# Designing a minibinder against DarP

The target is the dual-action ribosomal maturation protein DarP from Gammaproteobacteria.

Target sequence: MRNSAQEHEYDPNFVSKSQQKKAMDRLQAIGEQLAELSANQLKKLPISEELRDALLFLSTLKSNEAKRRHKQLIGKLMRHENEEALLSALNQRQQPNLERQLSLWVERLISQGESAINDTVRQYPAADRHTLRQAVRAAVHEQENTPTDTKAKQRLLTYLREAVLLSQ

Starting binder: MEEIIEEVIEELEELLEEIPEDDEDAIELVGILIDILEELLKDPSQAEFFVSYMEMLIDFAKNNDEGDPQILKRALKIVRKLRQ

Predicted complex (target, then binder):
Amino acid sequence: MRNSAQEHEYDPNFVSKSQQKKAMDRLQAIGEQLAELSANQLKKLPISEELRDALLFLSTLKSNEAKRRHKQLIGKLMRHENEEALLSALNQRQQPNLERQLSLWVERLISQGESAINDTVRQYPAADRHTLRQAVRAAVHEQENTPTDTKAKQRLLTYLREAVLLSQ
Amino acid sequence: MEEIIEEVIEELEELLEEIPEDDEDAIELVGILIDILEELLKDPSQAEFFVSYMEMLIDFAKNNDEGDPQILKRALKIVRKLRQ
Repeated sequence: MRNSAQEHEYDPNFVSKSQQKKAMDRLQAIGEQLAELSANQLKKLPISEELRDALLFLSTLKSNEAKRRHKQLIGKLMRHENEEALLSALNQRQQPNLERQLSLWVERLISQGESAINDTVRQYPAADRHTLRQAVRAAVHEQENTPTDTKAKQRLLTYLREAVLLSQ
Repeated sequence: MEEIIEEVIEELEELLEEIPEDDEDAIELVGILIDILEELLKDPSQAEFFVSYMEMLIDFAKNNDEGDPQILKRALKIVRKLRQ
């Protein structure tokens, strides 16, 4: 029987400028979706008072340049939020069974690898194939070597929550 | 009231010209403060909320080392003139 693929390709110290920009663009896109919500809807989300105030203030701006600057600020503020809780709350508002479906999808990705990755990027255009593959590799490695640890699995699930939200 | 808001805007614009071009964080912050004050000028009755919001933004930048601390301190002094 052929044994597993290479597991040493991980480089935790490397973050390319392209990857840093993609992370910031993703946060800004989520922030722009939050900016479409009403004050009552924002009150129900698990976000800090600082982020809530910034989102509410954005609606008072009329200049496109001022709005663009303020949206960048919102992206910076979002780095300090509980992204997992926020994404779960946003997706559950729109699709009540989504969390269970995504949990099952995570198990598919771990068990089927590249086939499930292909299905995922086809169904969710916001999912980046390379990023998804790295997250899946980490979850497979975690399950094989430290199965009581679920951190890599949770990061994969959080990435799927983002991909679903941004693919709408 | 409106006269004081306009004076604060002018002081922030002068501060903006003094910021070194490589301090992008401070330039961004002071620009945002000016944007906020231009909105306040349209409805000065909201001054307490706008001043508190600007103070929060400056404190956030300070706590995350985003911008020259001396520039941030000057920006805070200028914004707080609206509380007089």

All structures and binding effects here are computed rather than measured, and may be mistaken.

## Design 1: Y53F

The starting binder is the first template, the sequence to which each change is applied and compared. Its Tyr53, on helix 3, lies against target Asp53, Ala54, Phe57 and His70 and hydrogen-bonds to His70. When Y53F is evaluated for binding, the prediction is unfavorable. Phenylalanine keeps only the Ala54 contact. The missing hydroxyl probably helps seat the ring through its bond to the histidine, so Tyr53 stays.

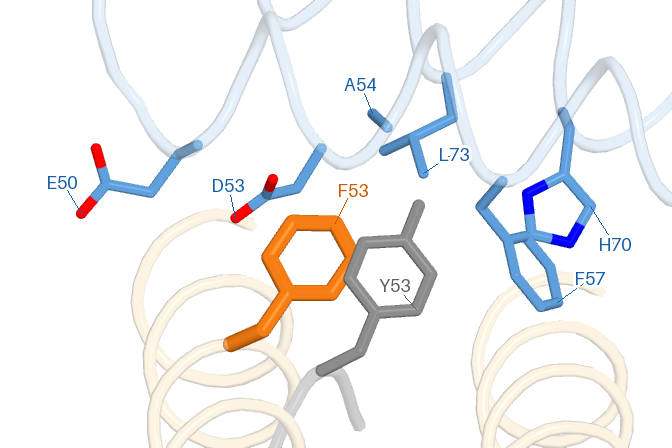
Y53F near target Asp53, Ala54, Phe57 and His70, with the old side chain gray, the new one orange and target residues blue. In every panel, a dashed line is a polar contact in that particular model; the text goes by what most predictions agree on, which may be fewer bonds.

## Design 2: D35E

Binder Asp35, on helix 2, touches target Ala66 and forms a salt bridge with Arg69. D35E appears to impair predicted binding and is dropped. Glutamate keeps the bridge but leaves Ala66, while binder Phe49 picks up target Thr60. Charge alone seems insufficient here, and the shorter acid may fit the spacing better.

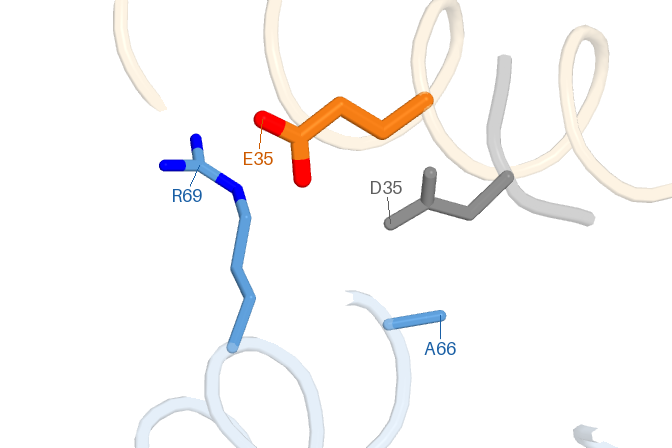
D35E beside target Ala66 and Arg69.

## Design 3: G31A

Gly31, on binder helix 2, only grazes target Arg69. Introduced into the template, G31A produces a predicted gain in binding. The added methyl group rests against the arginine, whose long side chain offers nonpolar surface as well as charge. Alanine also favors helices more than glycine does, and both effects may contribute. G31A joins the template.

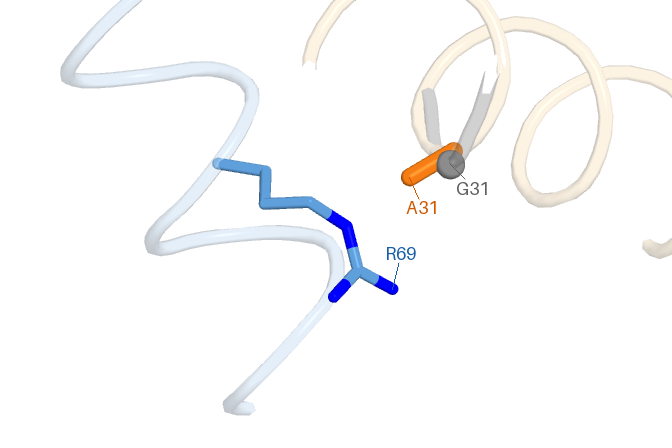
G31A beside target Arg69.

## Design 4: I32L

The neighboring binder residue, Ile32, packs against target Arg69 and Leu73. Carrying I32L, the binder is expected to bind less well than the template. Leucine reaches both partners, but binder Ala31, Asp35 and Ile36 lose their packing with target Arg69, Ala66 and His70, respectively. Moving the side chain's branch point may unsettle the fit along the helix. Ile32 is kept.

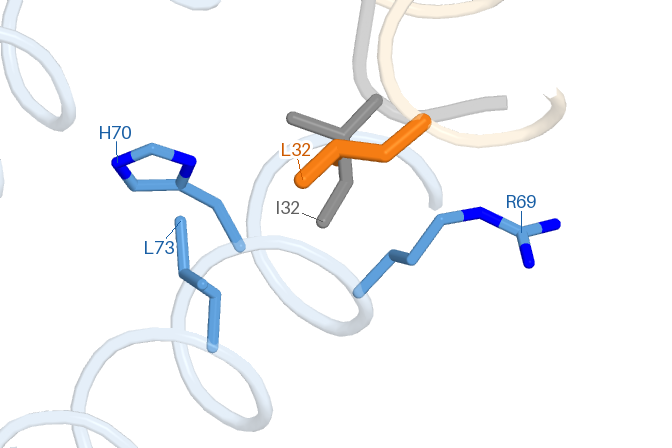
I32L among target Arg69, His70 and Leu73.

## Design 5: D35W

D35W puts a large aromatic ring in place of the binder aspartate that touches target Ala66 and pairs with Arg69. The computed verdict on binding is unfavorable. Tryptophan covers Ala66, Arg69 and His70 but cannot form the salt bridge. Binder Asp25 also loses its bridge to target Lys76, and binder Ala31 parts from Arg69. The added surface apparently fails to repay these losses, and Asp35 remains.

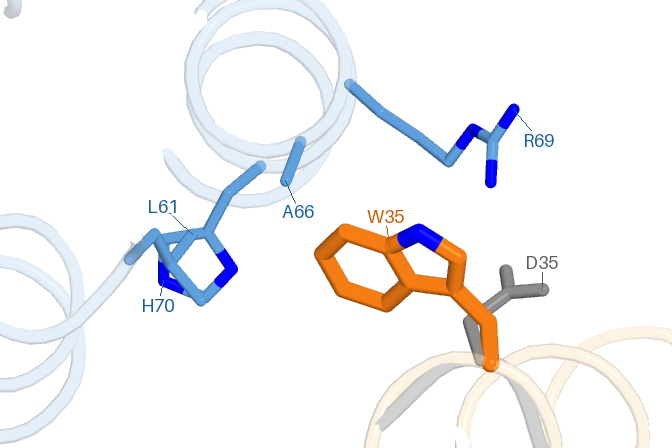
D35W near target Ala66, Arg69 and His70, with the old binder superimposed on the new pose.

## Design 6: N64M

In the template, Asn64 of binder helix 3 makes only faint contact with target His80. N64M appears to have essentially no effect on predicted binding. Methionine lies more fully against the histidine, and binder Glu39 gains target Thr60, but binder Ile32 and Ile36 lose target Arg69 and His70. These shifts may cancel, and the change is not adopted.

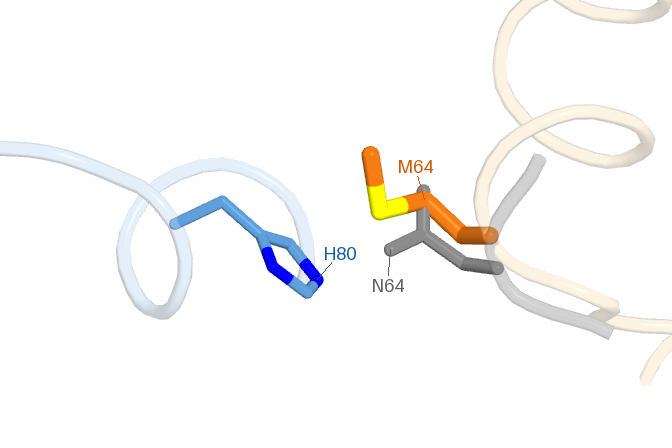
N64M beside target His80.

## Design 7: I32Q

I32Q places a polar amide where binder Ile32 meets target Arg69 and Leu73. In the template, it produces a large loss in modelled binding and is discarded. Glutamine retains Arg69 but not Leu73, and binder Ala31 again loses its contact with the arginine. An amide is probably a poor partner for the leucine, since burying it costs hydrogen bonds to water.

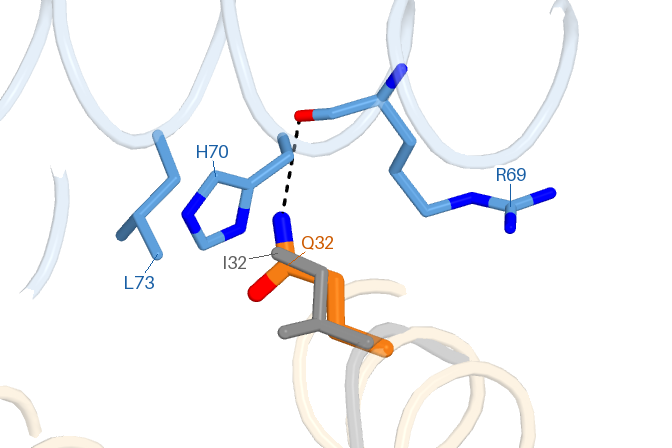
I32Q among target Arg69, His70 and Leu73.

## Design 8: E66R

Glu66 sits in a binder loop and forms a salt bridge with target Arg79. With E66R, the binder is predicted to be impaired relative to the template. The new arginine lies close to the positive target Lys76, and the bridge from binder Asp25 to that lysine disappears. Trading attraction for repulsion beside this basic patch is the likely cause. Glu66 stays.

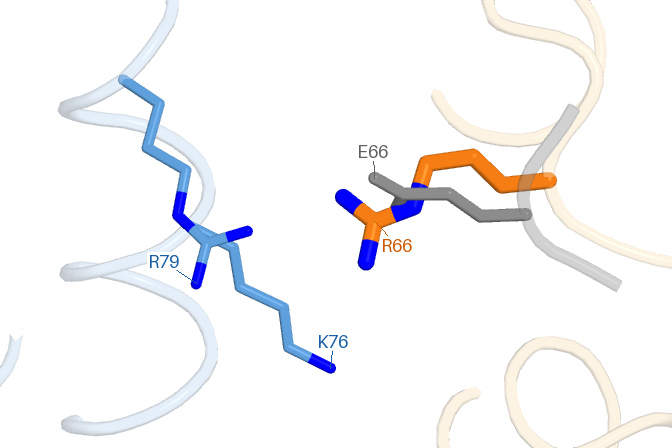
E66R near target Lys76 and Arg79.

## Design 9: F49I

Phe49, on binder helix 3, rests on target Phe57. F49I is assessed for its effect on binding, and the prediction is neutral. Isoleucine makes no lasting contact with the target, which suggests that the original ring contact contributes little, perhaps because other binder residues also cover Phe57. The template is unchanged.

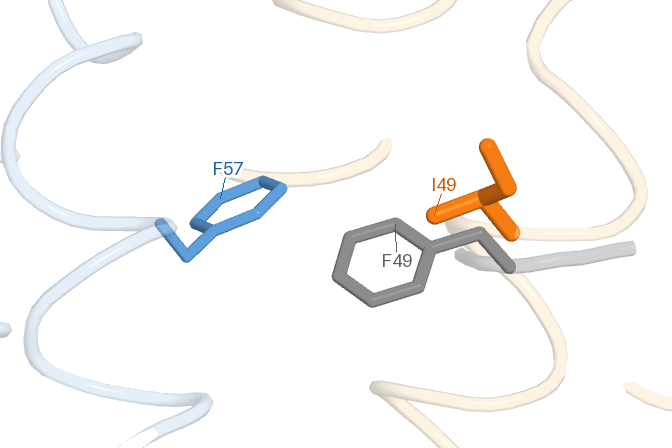
F49I near target Phe57.

## Design 10: L57S

Binder Leu57, also on helix 3, packs against target Leu73. L57S appears to weaken binding in the model. Serine scarcely reaches Leu73. Binder Phe60 now touches target Leu73 and Lys76, and binder Phe49 touches target Asp53, but these additions do not seem to replace the lost hydrophobic pairing. Leu57 is retained.

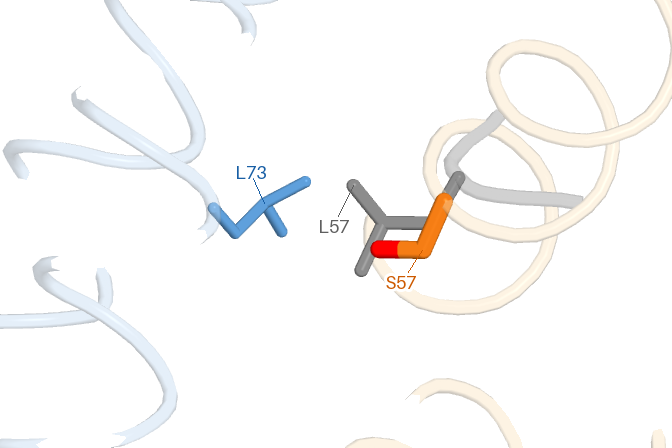
L57S beside target Leu73.

## Design 11: I32T

I32T keeps the β-branched shape of binder Ile32, which contacts target Arg69 and Leu73, but makes it smaller and more polar. Applied to the template, it produces a predicted loss in binding. Threonine only brushes target Arg69 and His70 and misses Leu73. Together with the leucine and glutamine results, this suggests that the site needs both the shape and the nonpolar bulk of isoleucine, which stays.

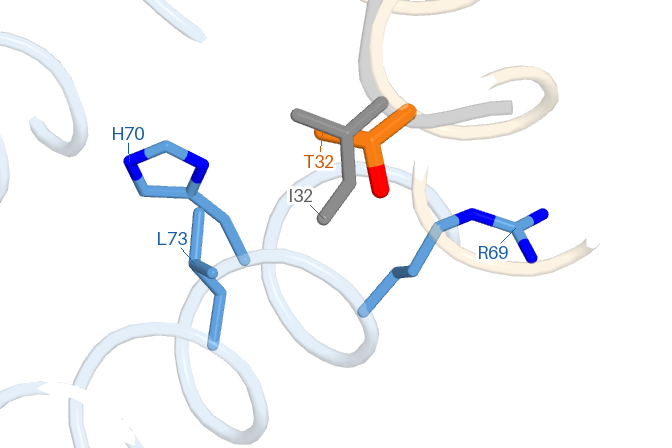
I32T among target Arg69, His70 and Leu73.

## Design 12: I36H

Ile36, on binder helix 2, nestles against target Phe57 and His70. Carrying I36H, the binder is predicted to bind far more poorly than the template. The complex cannot be modelled with confidence, so no new contacts can be assigned. A flat, polar imidazole may be unable to fill the isoleucine's space, though this is conjecture. The change is set aside.

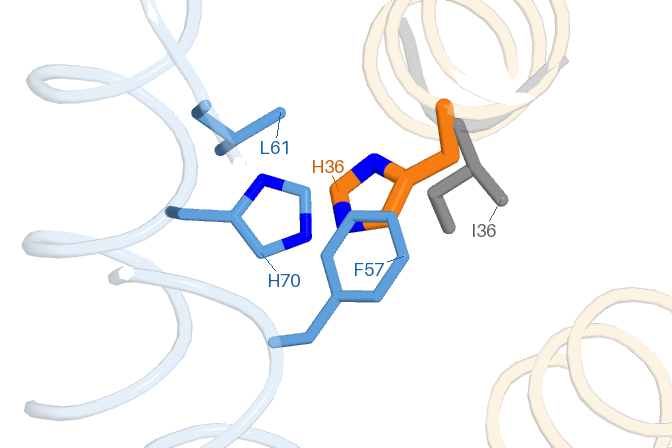
I36H near target Phe57, Leu61 and His70, with the variant superimposed on the earlier design's pose.

## Design 13: F49Y

F49Y adds a hydroxyl to the binder ring that rests on target Phe57. Evaluated for binding, it receives a favorable prediction. Tyrosine keeps the Phe57 contact, while binder Glu39 gains target Thr60 and binder Ile36 loses target His70. Both shifts also occur with the neutral N64M, and no hydrogen bond from the new hydroxyl to the target is seen, so the contacts do not explain the gain. F49Y joins G31A in the template.

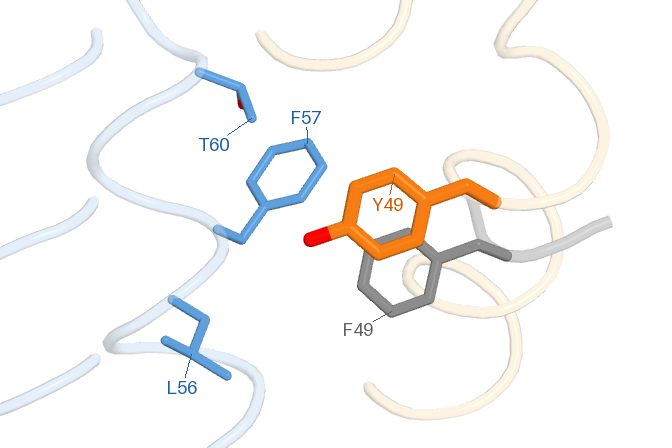
F49Y near target Leu56, Phe57 and Thr60.

## Design 14: N64H

In the new template, binder Asn64 lies against target His80. N64H appears to leave predicted binding about the same. Histidine makes the same contact, and nothing shifts elsewhere. As with methionine, a larger side chain seems to offer no advantage at this end of the helix, and Asn64 stays.

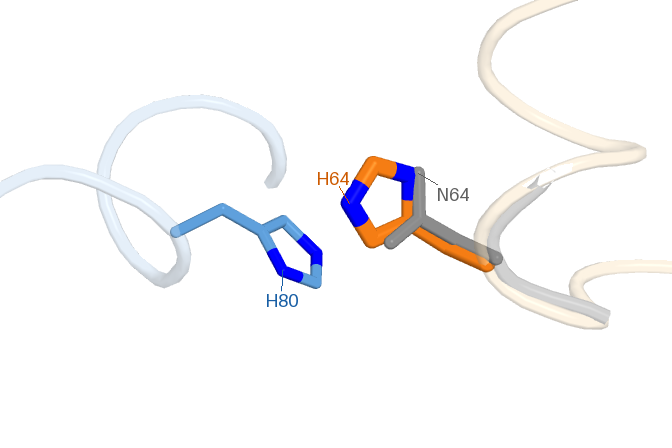
N64H beside target His80.

## Design 15: Y53F

Binder Tyr53 still contacts target Asp53, Ala54, Phe57 and His70, with a hydrogen bond to His70. Introduced into the template carrying Ala31 and Tyr49, Y53F produces a large predicted loss in binding and is dropped. This time the ring keeps all its neighbors but lacks the hydrogen bond. Elsewhere, binder Glu39 loses its bond to the backbone of target Lys62, and binder Tyr49 and Phe60 leave target Phe57 and Glu50, although each of Glu39 and Phe60 finds another contact. The bond to His70 is missing in both Y53F designs, which points to the hydroxyl as an anchor.

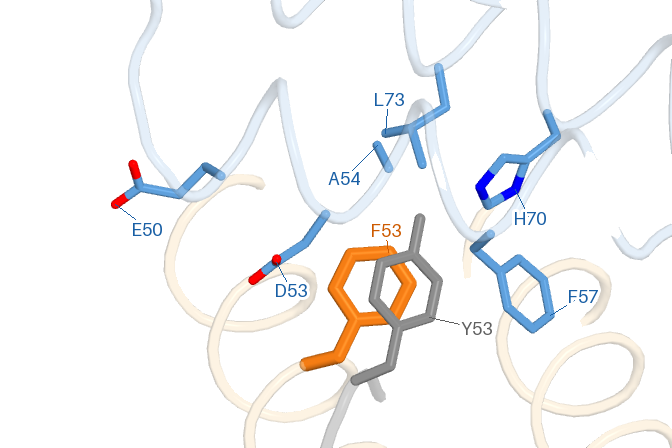
Y53F near target Asp53, Ala54, Phe57 and His70.

## The final design

The best design carries G31A and F49Y. Its interface is modelled with confidence, and it is predicted to bind far better than the starting binder.

Final binder: MEEIIEEVIEELEELLEEIPEDDEDAIELVAILIDILEELLKDPSQAEYFVSYMEMLIDFAKNNDEGDPQILKRALKIVRKLRQ

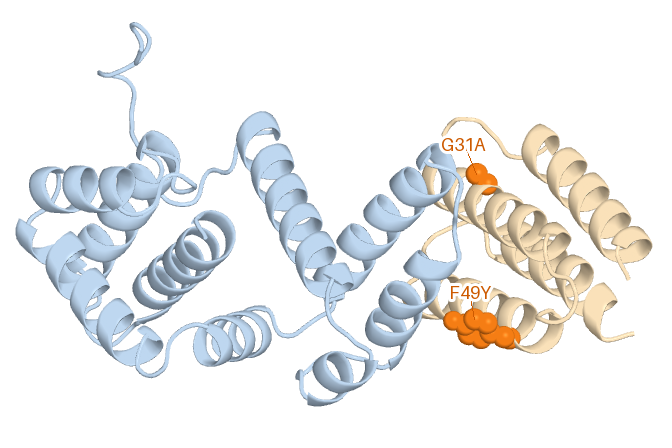
The final complex, with the target pale blue, the binder pale orange and the side chains changed by G31A and F49Y shown as orange spheres.

## What DarP wants from a binder

The predictions favor a hydrophobic center on binder helices 2 and 3. Ile32 and Leu57 cover target Leu73, Ile36 meets target Phe57, and Tyr53 combines ring packing with a hydrogen bond to target His70. Alanine is preferred to glycine at binder position 31, and tyrosine to phenylalanine or isoleucine at 49, while 64 accepts asparagine, methionine or histidine about equally. Binder Phe50, Met56 and Phe60 add further packing but are untested.

Around this center, the models favor acids facing the target's basic residues. Binder Asp35 pairs with target Arg69, and in the final design binder Asp25, Glu28 and Glu66 all pair with target Lys76. The changes they disfavor are polar side chains at binder positions 32, 36 and 57, leucine at 32, larger residues at 35, a positive charge at 66, and removal of the Tyr53 hydroxyl.